Scientist: The target is a heme oxygenase from Flavobacteriaceae, an enzyme that breaks down heme. The site is a helical surface mixing hydrophobic and charged side chains, and the design is a 70-residue minibinder.

The target sequence is MLNKLREATQQLHKDIEGGNTAGLIIDHSITLEQYKKLLLQNFVAYKITEEKITKQIPTYSQDKTERLSQDLLNLKVDTSIVKDFENNFNVNTPAEAWGAWYVVEGSSLGGMIISKNIKECKALAMMDEHYFFSGKRQNVKGWKQYCKDLKSKDFSEKEEIEAINKAKETFQFFGRIFKEV

The starting binder is MFEEIMEEYEEKIENGPESIDDVFDAMFDFVDDIMFVYGESDSDDFEELEEAMDFFMSLMKKKMKKLRRR

Predicted starting complex, target first:
């Protein structure tokens, strides 16, 4: 399953990174307003996606949403725009939730490099904490645990198709958010 | 577990990128390759993963510095 998900979505994942605001963190040139926008874009994407996963997998932990919420609260960013996108994405089965979950864990992995550079961004020096881009081992543990659980699941052919298609739709949804928020 | 990937990207960074955007493209490819290998592995060696990321970040920063001096 992991290889099938990767092969089906690799280009879509790369395409959403073409927005390149995260590149401003790596070269230390990001402004506070650009950073607020980046966090808001991520919040809209993760909040809607993690909520929809939880409806199909009730034990799912919305940890990316929680970390983003804390950063946005500390920066006093209005998050009401999330309501404009809530009806643009759905997760209708547990198999689809595993596909959307792949995107949630996979999209956060670039954060290891971002977190190592964020402390050198002068425009962000007033921030005491970076909850989303913290670079903690916990983010990598989420990916490792997802891959381990995915290997242990017995997907039917229909369930594989549902998961793969939803993973593609989830990356496309993220890409739309990064263009419109 | 990452030695082959690290050797591949050492050459890719040295010889391939002609712009800062090319370096970021290589960075995303590296992260994708590393995390796939890590996810498929039975090993849970976070330190080896972190060392691979630090190695690549050092290569990336050196290349970006060279490109900015042109």
């Amino acid at each position: 399953m992991l290889n099938k998900l990767r092969e089906a979505t690799q280009q879509l994942h790369k395409d959403i990174e073409g927005g390149n605001t995260a590149g401003l963190i790596i070269d230390h040139s990001i402004t506070l307003e650009q950073y607020k926008k980046l966090l808001l874009q991520n919040f809209v994407a993760y909040k809607i996606t993690e909520e929809k996963i939880t409806k199909q997998i009730p034990t799912y932990s919305q940890d990316k949403t929680e970390r983003l919420s804390q950063d946005l609260l500390n920066l006093k960013v209005d998050t009401s725009i999330v309501k404009d996108f809530e009806n643009n994405f759905n997760v209708n089965t547990p198999a689809e939730a595993w596909g959307a979950w792949y995107v949630v864990e996979g999209s956060s992995l670039g954060g290891m490099i971002i977190s190592k550079n964020i402390k050198e961004c002068k425009a962000l020096a007033m921030m005491d904490e970076h909850y989303f881009f913290s670079g903690k081992r916990q983010n990598v543990k989420g990916w490792k645990q997802y891959c381990k659980d995915l290997k242990s699941k017995d997907f039917s052919e229909k369930e594989e198709i549902e998961a793969i298609n939803k993973a593609k739709e989830t990356f496309q949804f993220f890409g739309r958010i990064f263009k419109e928020v | 577990m990452f030695e082959e990937i690290m050797e591949e990207y050492e050459e890719k960074i040295e010889n391939g990128p002609e712009s800062i955007d090319d370096v970021f493209d290589a960075m995303f490819d590296f992260v994708d390759d590393i995390m796939f290998v890590y996810g498929e592995s039975d090993s849970d060696d976070f330190e080896e993963l972190e060392e691979a990321m630090d190695f690549f970040m050092s290569l990336m920063k050196k290349k970006m510095k060279k490109l900015r001096r042109r």

Colleague: Every structure and outcome here is a computed prediction, plausible but never measured. The binder meets the target with helices 2 and 3 and the loop between them. Replaced residues are the binder's, and the partners they touch are the target's. Each mutant is compared with the parent sequence, the best design so far.

Scientist: Met35 in helix 2 touches Leu109 and Trp143, and Met57 in helix 3 touches Lys116. What does Met35→Ala + Met57→Asn do?

Colleague: It is predicted to bind more tightly and becomes the parent sequence. Ala35 gives up Leu109 but keeps its packing and backbone hydrogen bond with Trp143. Asn57 adds a hydrogen bond to Asn117, and binder Lys61 switches from Asn117 to a salt bridge with Glu120. An amide may suit that polar patch, though either replacement could be responsible.

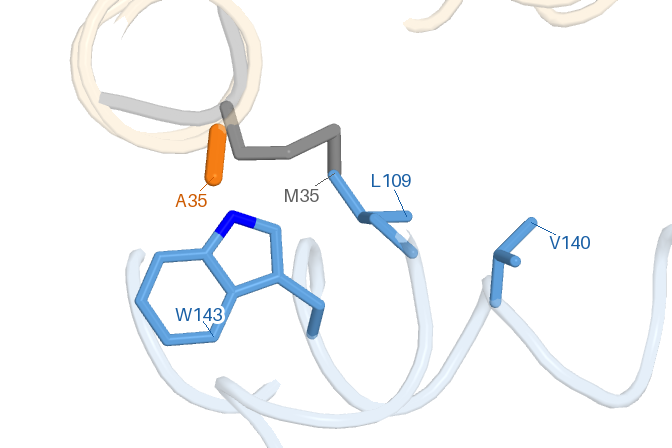
Met35→Ala beside Leu109, Val140 and Trp143, with the old side chain gray, the new one orange and target residues blue. Each close-up shows one of several predicted models, with close polar atoms joined by dashes; the description keeps to bonds found in a majority of the models.

Scientist: And Val31→Ala + Phe36→Leu + Phe46→Tyr + Met64→Leu? Val31 meets Leu109 and Gly110; Phe36 covers Leu2, Asn3 and Arg6; Phe46 touches Met112, Arg137 and Val140; Met64 reaches Ile26 and Asp27.

Colleague: Predicted affinity is lower. Tyr46 keeps the same partners, but Ala31 loses Gly110, Leu36 loses Asn3 and Leu64 loses Asp27. Thinner packing is the likely cost.

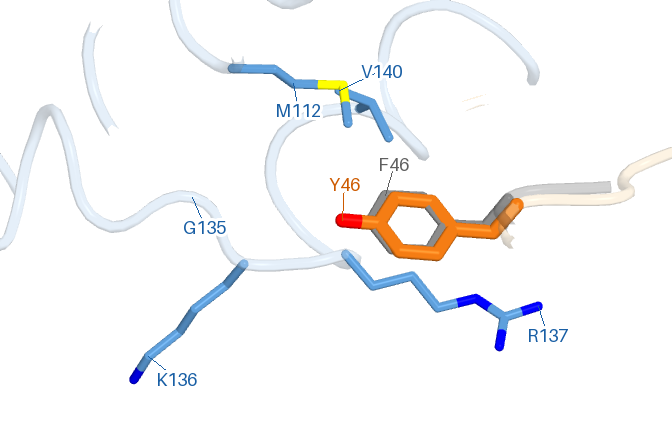
Phe46→Tyr near target Met112, Arg137 and Val140.

Scientist: What about Phe46→Val + Asp54→Asn in helix 3, changing that same ring and a salt bridge to Lys116?

Colleague: Predicted affinity is about the same, so the parent sequence stays. Val46 touches only Arg137, and Asn54 hydrogen-bonds to Lys116. New salt bridges, from binder Asp44 to Lys148 and binder Glu50 to Arg137, may compensate.

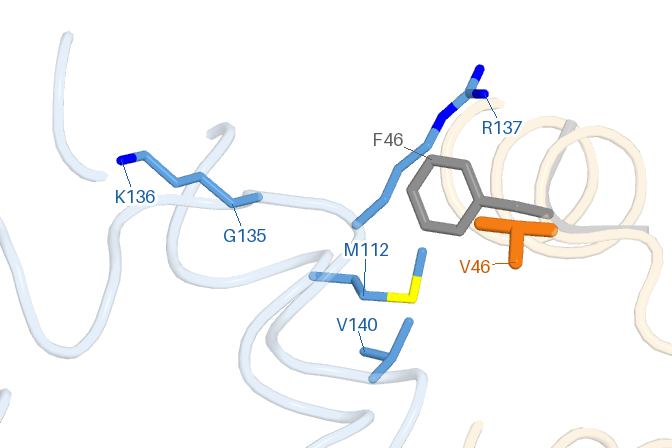
Phe46→Val near target Met112, Arg137 and Val140.

Scientist: Phe28 lies against His13, Lys14 and Glu17, while Glu47 has no lasting partner. How does Phe28→Tyr + Glu47→Lys fare?

Colleague: It is predicted to bind about as tightly, and is not kept. Tyr28 gains a hydrogen bond to His13 but leaves Lys14, perhaps an even trade. Lys47 also finds no partner.

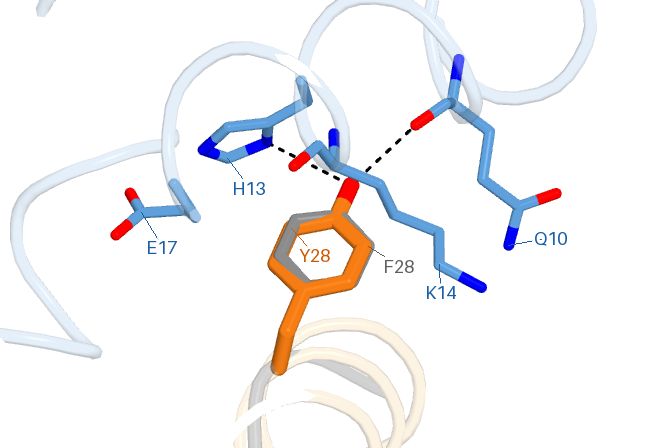
Phe28→Tyr beside target His13, Lys14 and Glu17.

Scientist: Consider Phe28→Met + Gly39→Glu + Asn57→Leu + Arg68→Leu. Besides that ring, this involves hydrogen bonds from Gly39's backbone to Lys151, Asn57 to Asn117, and Arg68 to Asp27's backbone.

Colleague: This mutant is predicted to bind more weakly. Met28 keeps the ring's partners. Glu39 pairs with Lys151 and presses against Leu2, Trp143 and Cys147, but binder Glu40 loses Leu2 and Lys151. Neither leucine side chain can hydrogen-bond, which may add to the cost.

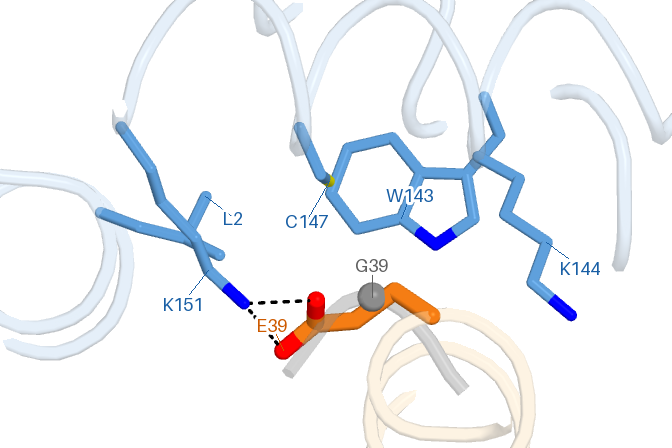
Gly39→Glu among target Leu2, Trp143, Cys147 and Lys151.

Scientist: What of Phe24→Ile + Phe28→Trp + Val31→Ile + Phe46→Leu? Phe24 rests on Gly23 and Ile26, and the others sit by Glu17, Leu109 and Met112, respectively.

Colleague: Predicted affinity is higher, and all four pass into the parent sequence. Ile24 keeps the same partners, Trp28 lies on Glu17 and Ala22, and Ile31 additionally reaches Ile113. Leu46 meets Arg137 and Lys141, while binder Glu50 pairs with Arg137. Fuller hydrophobic packing at 31 may help, but no replacement is isolated.

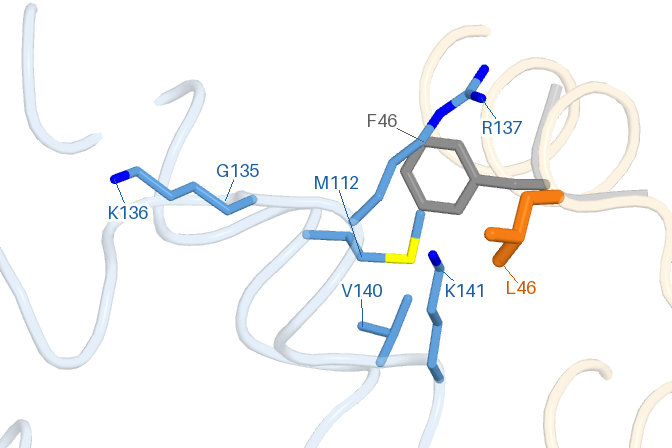
Phe46→Leu near target Met112, Arg137, Val140 and Lys141.

Scientist: Asp33 pairs with Arg6, Asn57 bonds to Asn117, Lys61 pairs with Glu120, and Met64 touches Ile26. What happens with Asp33→Asn + Asn57→Asp + Lys61→Leu + Met64→Gln?

Colleague: Predicted affinity hardly moves, and the parent sequence stands. Asn33, Asp57 and Gln64 hydrogen-bond to Arg6, Asn117 and Ile26's backbone, respectively, while Leu61 only grazes the target. Those salt bridges seem dispensable in this combination.

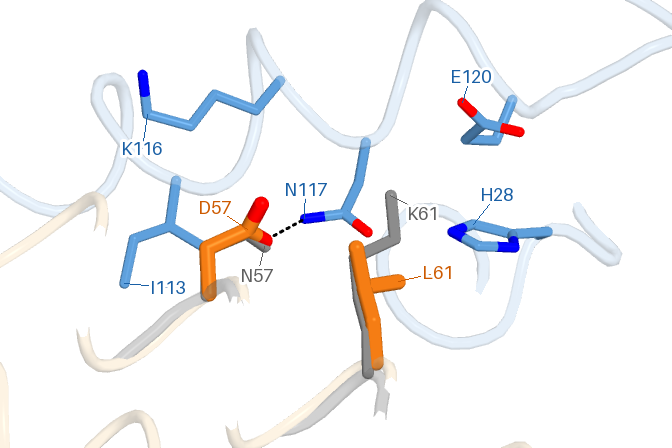
Asn57→Asp + Lys61→Leu near target Lys116, Asn117 and Glu120.

Scientist: And Met27→Phe + Leu49→Phe + Asp54→Glu + Met60→Glu? Met27 touches Ile26 and Ile113, Leu49 touches Leu109 and Met112, Asp54 pairs with Lys116, and Met60 meets Ile26.

Colleague: It is predicted to bind more weakly. Phe27 adds Gly110, Phe49 trades Leu109 for Val140, and Glu54 keeps the bridge. Binder Ile31 loses Ile113, possibly crowded by the rings, and Glu60 puts a charge against hydrophobic Ile26, which may also hurt.

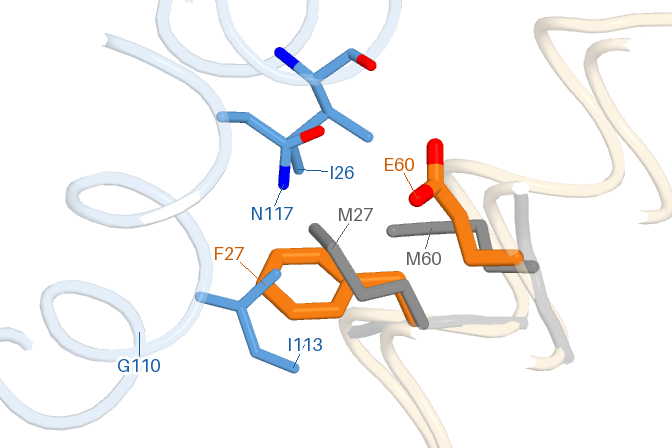
Met27→Phe + Met60→Glu beside target Ile26, Gly110 and Ile113.

Scientist: Ala35 sits on Trp143 and Phe36 on Leu2, Asn3 and Arg6, while Glu47 and Phe56 just brush Arg137 and Ile113. How about Ala35→Tyr + Phe36→Met + Glu47→Gln + Phe56→His?

Colleague: Predicted affinity is lower. Tyr35 adds Leu109 and Val140 contacts, but Met36 loses Asn3, and binder Gly39 loses its Lys151 bond. Gln47 and His56 remain marginal. Bulk at 35 may disturb how the helix sits.

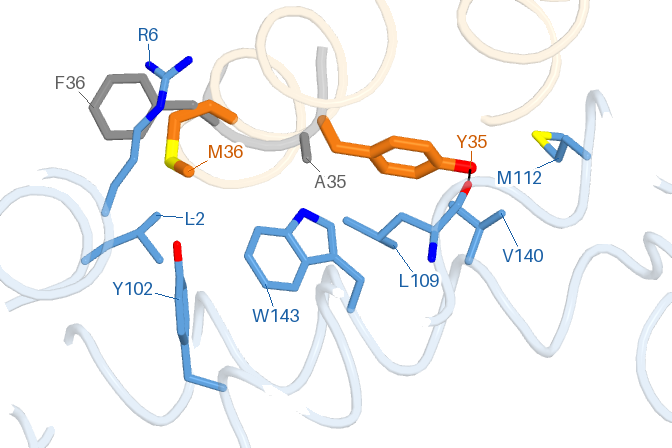
Ala35→Tyr + Phe36→Met among target Leu2, Arg6, Leu109 and Trp143.

Scientist: What does Phe36→Tyr + Met64→Ile do to the packing on Leu2, Asn3 and Arg6, and on Ile26?

Colleague: Predicted affinity is essentially unchanged, so neither is kept. Tyr36 preserves the ring's contacts, while Ile64 scarcely reaches Ile26, suggesting that contact matters little.

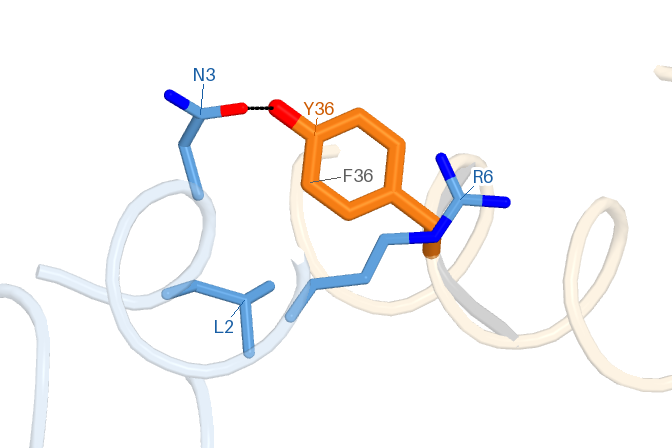
Phe36→Tyr beside target Leu2, Asn3 and Arg6.

Scientist: Consider Ala35→Gly + Leu46→Asn + Leu49→Glu + Arg68→Phe. The old partners are, in order, Trp143; Arg137 and Lys141; Leu109 and Met112; and Asp27.

Colleague: This mutant is predicted to bind far more weakly. Gly35 stops packing against Trp143, Asn46 bonds to Arg137, and Phe68 merely rests on Asp27. Glu49 leaves its hydrophobic partners for salt bridges with Arg137 and Lys144, while binder Tyr38 and Ser41 lose their backbone bonds to Lys144. The new charge pairs probably cannot repay these losses.

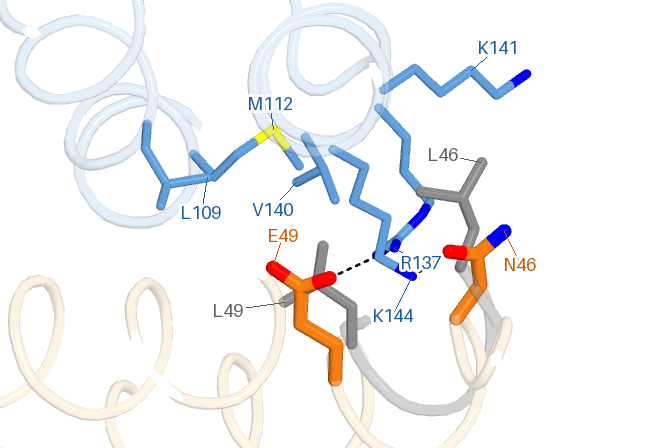
Leu49→Glu + Leu46→Asn near target Leu109, Met112, Arg137 and Lys144.

Scientist: And Phe36→Tyr + Leu46→Phe, with Phe36 over Asn3 and its neighbours, and Leu46 against Arg137 and Lys141?

Colleague: Predicted affinity is similar, and the parent sequence remains. Tyr36 hydrogen-bonds to Asn3. Phe46 regains Met112 and Val140, but binder Glu50 loses Arg137, so the changes may cancel.

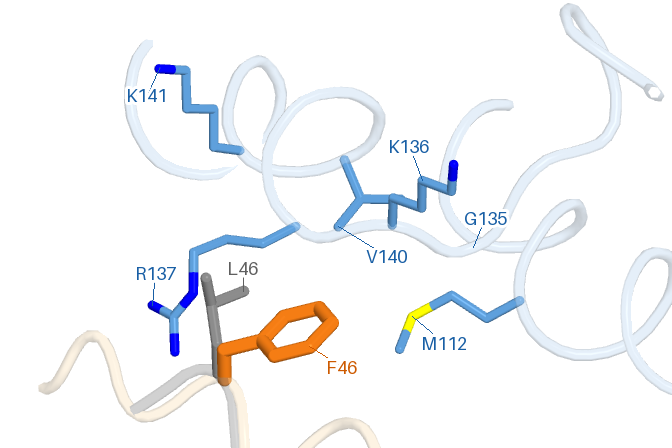
Leu46→Phe near target Met112, Arg137, Val140 and Lys141.

Scientist: Trp28 touches Glu17 and Ala22, Gly39 and loop residue Ser43 make backbone bonds to Lys151 and Lys144, and Lys61 pairs with Glu120. What of Trp28→His + Gly39→Ile + Ser43→Leu + Lys61→Arg?

Colleague: Predicted affinity is much lower. His28 only skims Lys14, and Ile39 meets Trp143 and Cys147 but loses the Lys151 bond. Leu43 keeps its backbone bond, and Arg61 turns to target Ile26 and His28. Lost packing at binder position 28 and crowding at 39 are plausible causes.

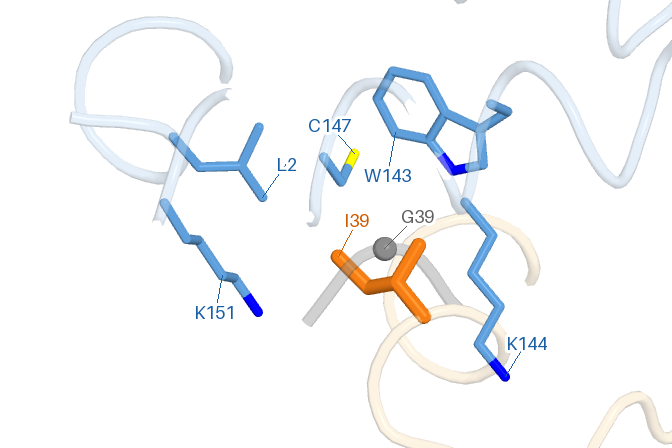
Gly39→Ile among target Trp143, Cys147 and Lys151.

Scientist: How about Ile31→Tyr + Glu40→Gly + Glu50→Leu + Phe56→Glu? Ile31 covers Leu109, Gly110 and Ile113; Glu40 holds Leu2 and Lys151; Glu50 meets Met112 and Arg137; Phe56 brushes Ile113.

Colleague: It is predicted to bind much more weakly. Tyr31 retains only Ile113, Gly40 nearly lets go, Leu50 touches Arg137 without the salt bridge, and Glu56 has no stable contact. Tyrosine may be too large here, though the other losses could matter as much.

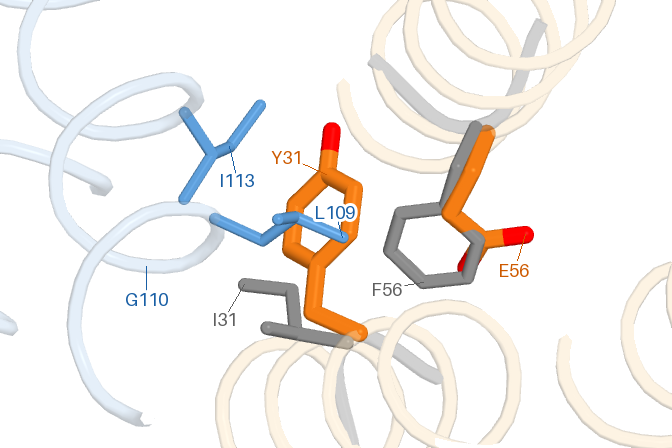
Ile31→Tyr + Phe56→Glu beside target Leu109, Gly110 and Ile113.

Scientist: Asp25 has no lasting partner in the parent sequence, and Phe36 still covers Leu2, Asn3 and Arg6. What about Asp25→Ser + Phe36→Tyr?

Colleague: Predicted affinity stays level, and neither is adopted. Ser25 also lacks a partner, and Tyr36's hydrogen bond to Asn3 apparently adds little.

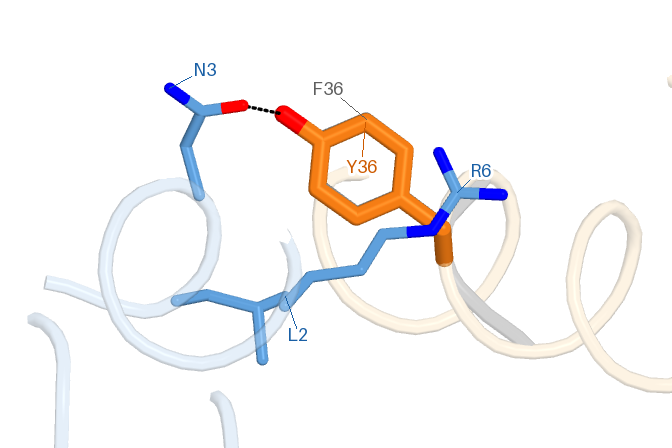
Phe36→Tyr near target Leu2, Asn3 and Arg6.

Scientist: And Gly39→Ala + Asp42→Asn + Asp44→Val + Glu47→Pro, around the loop? Gly39 bonds to Lys151, Asp44 rests on Lys144, and Asp42 and Glu47 graze Lys144 and Arg137.

Colleague: Predicted affinity is lower. Ala39 meets Trp143 and Cys147, but both it and binder Glu40 lose their Lys151 bonds. Val44 makes a backbone bond to Lys144, while Asn42 and Pro47 offer little contact. Even a methyl at 39 may displace the backbone, and proline could strain helix 3.

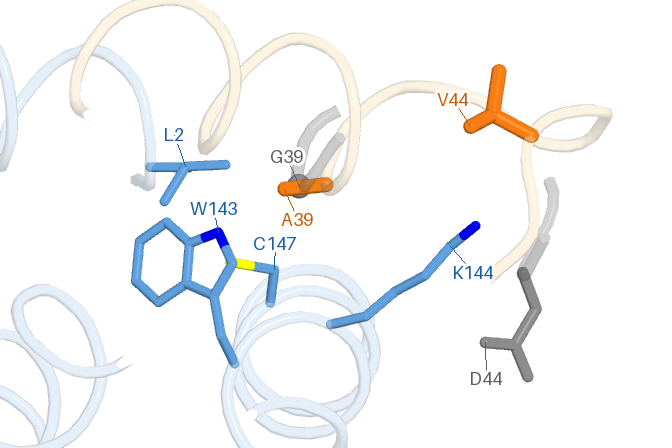
Gly39→Ala + Asp44→Val near target Trp143, Lys144 and Cys147.

Scientist: Which design is best overall?

Colleague: The one carrying Phe24→Ile + Phe28→Trp + Val31→Ile + Met35→Ala + Phe46→Leu + Met57→Asn. It is predicted to bind far more tightly than the start, with a confidently modelled interface.

Its sequence is MFEEIMEEYEEKIENGPESIDDVIDAMWDFIDDIAFVYGESDSDDLEELEEAMDFFNSLMKKKMKKLRRR

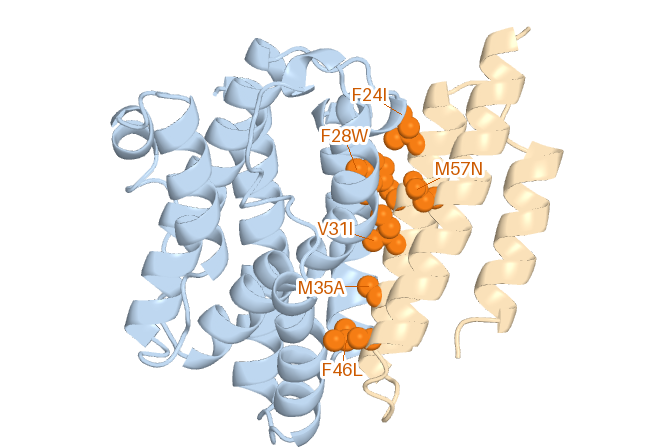
The final complex, with the target pale blue, the binder pale orange and side chains that differ from the start as orange spheres.

Scientist: So what does this target want from a binder?

Colleague: The replacements come in groups, so individual preferences are inferences. The predictions favor medium-sized hydrophobic side chains at binder positions 27, 31, 49 and 53, covering target Ile26, Leu109, Met112 and Ile113. They favor large aromatics at 28 and 36, alanine at 35 against Trp143, and glycine at 39, where the nearby backbone bonds to target Lys144 and Lys151. A polar side chain at 57 suits Asn117, while 46 tolerates leucine, valine or phenylalanine. They disfavor a side chain at 39, alanine or tyrosine at 31, glycine or tyrosine at 35, and charge at 49 or 60, where the target surface is hydrophobic.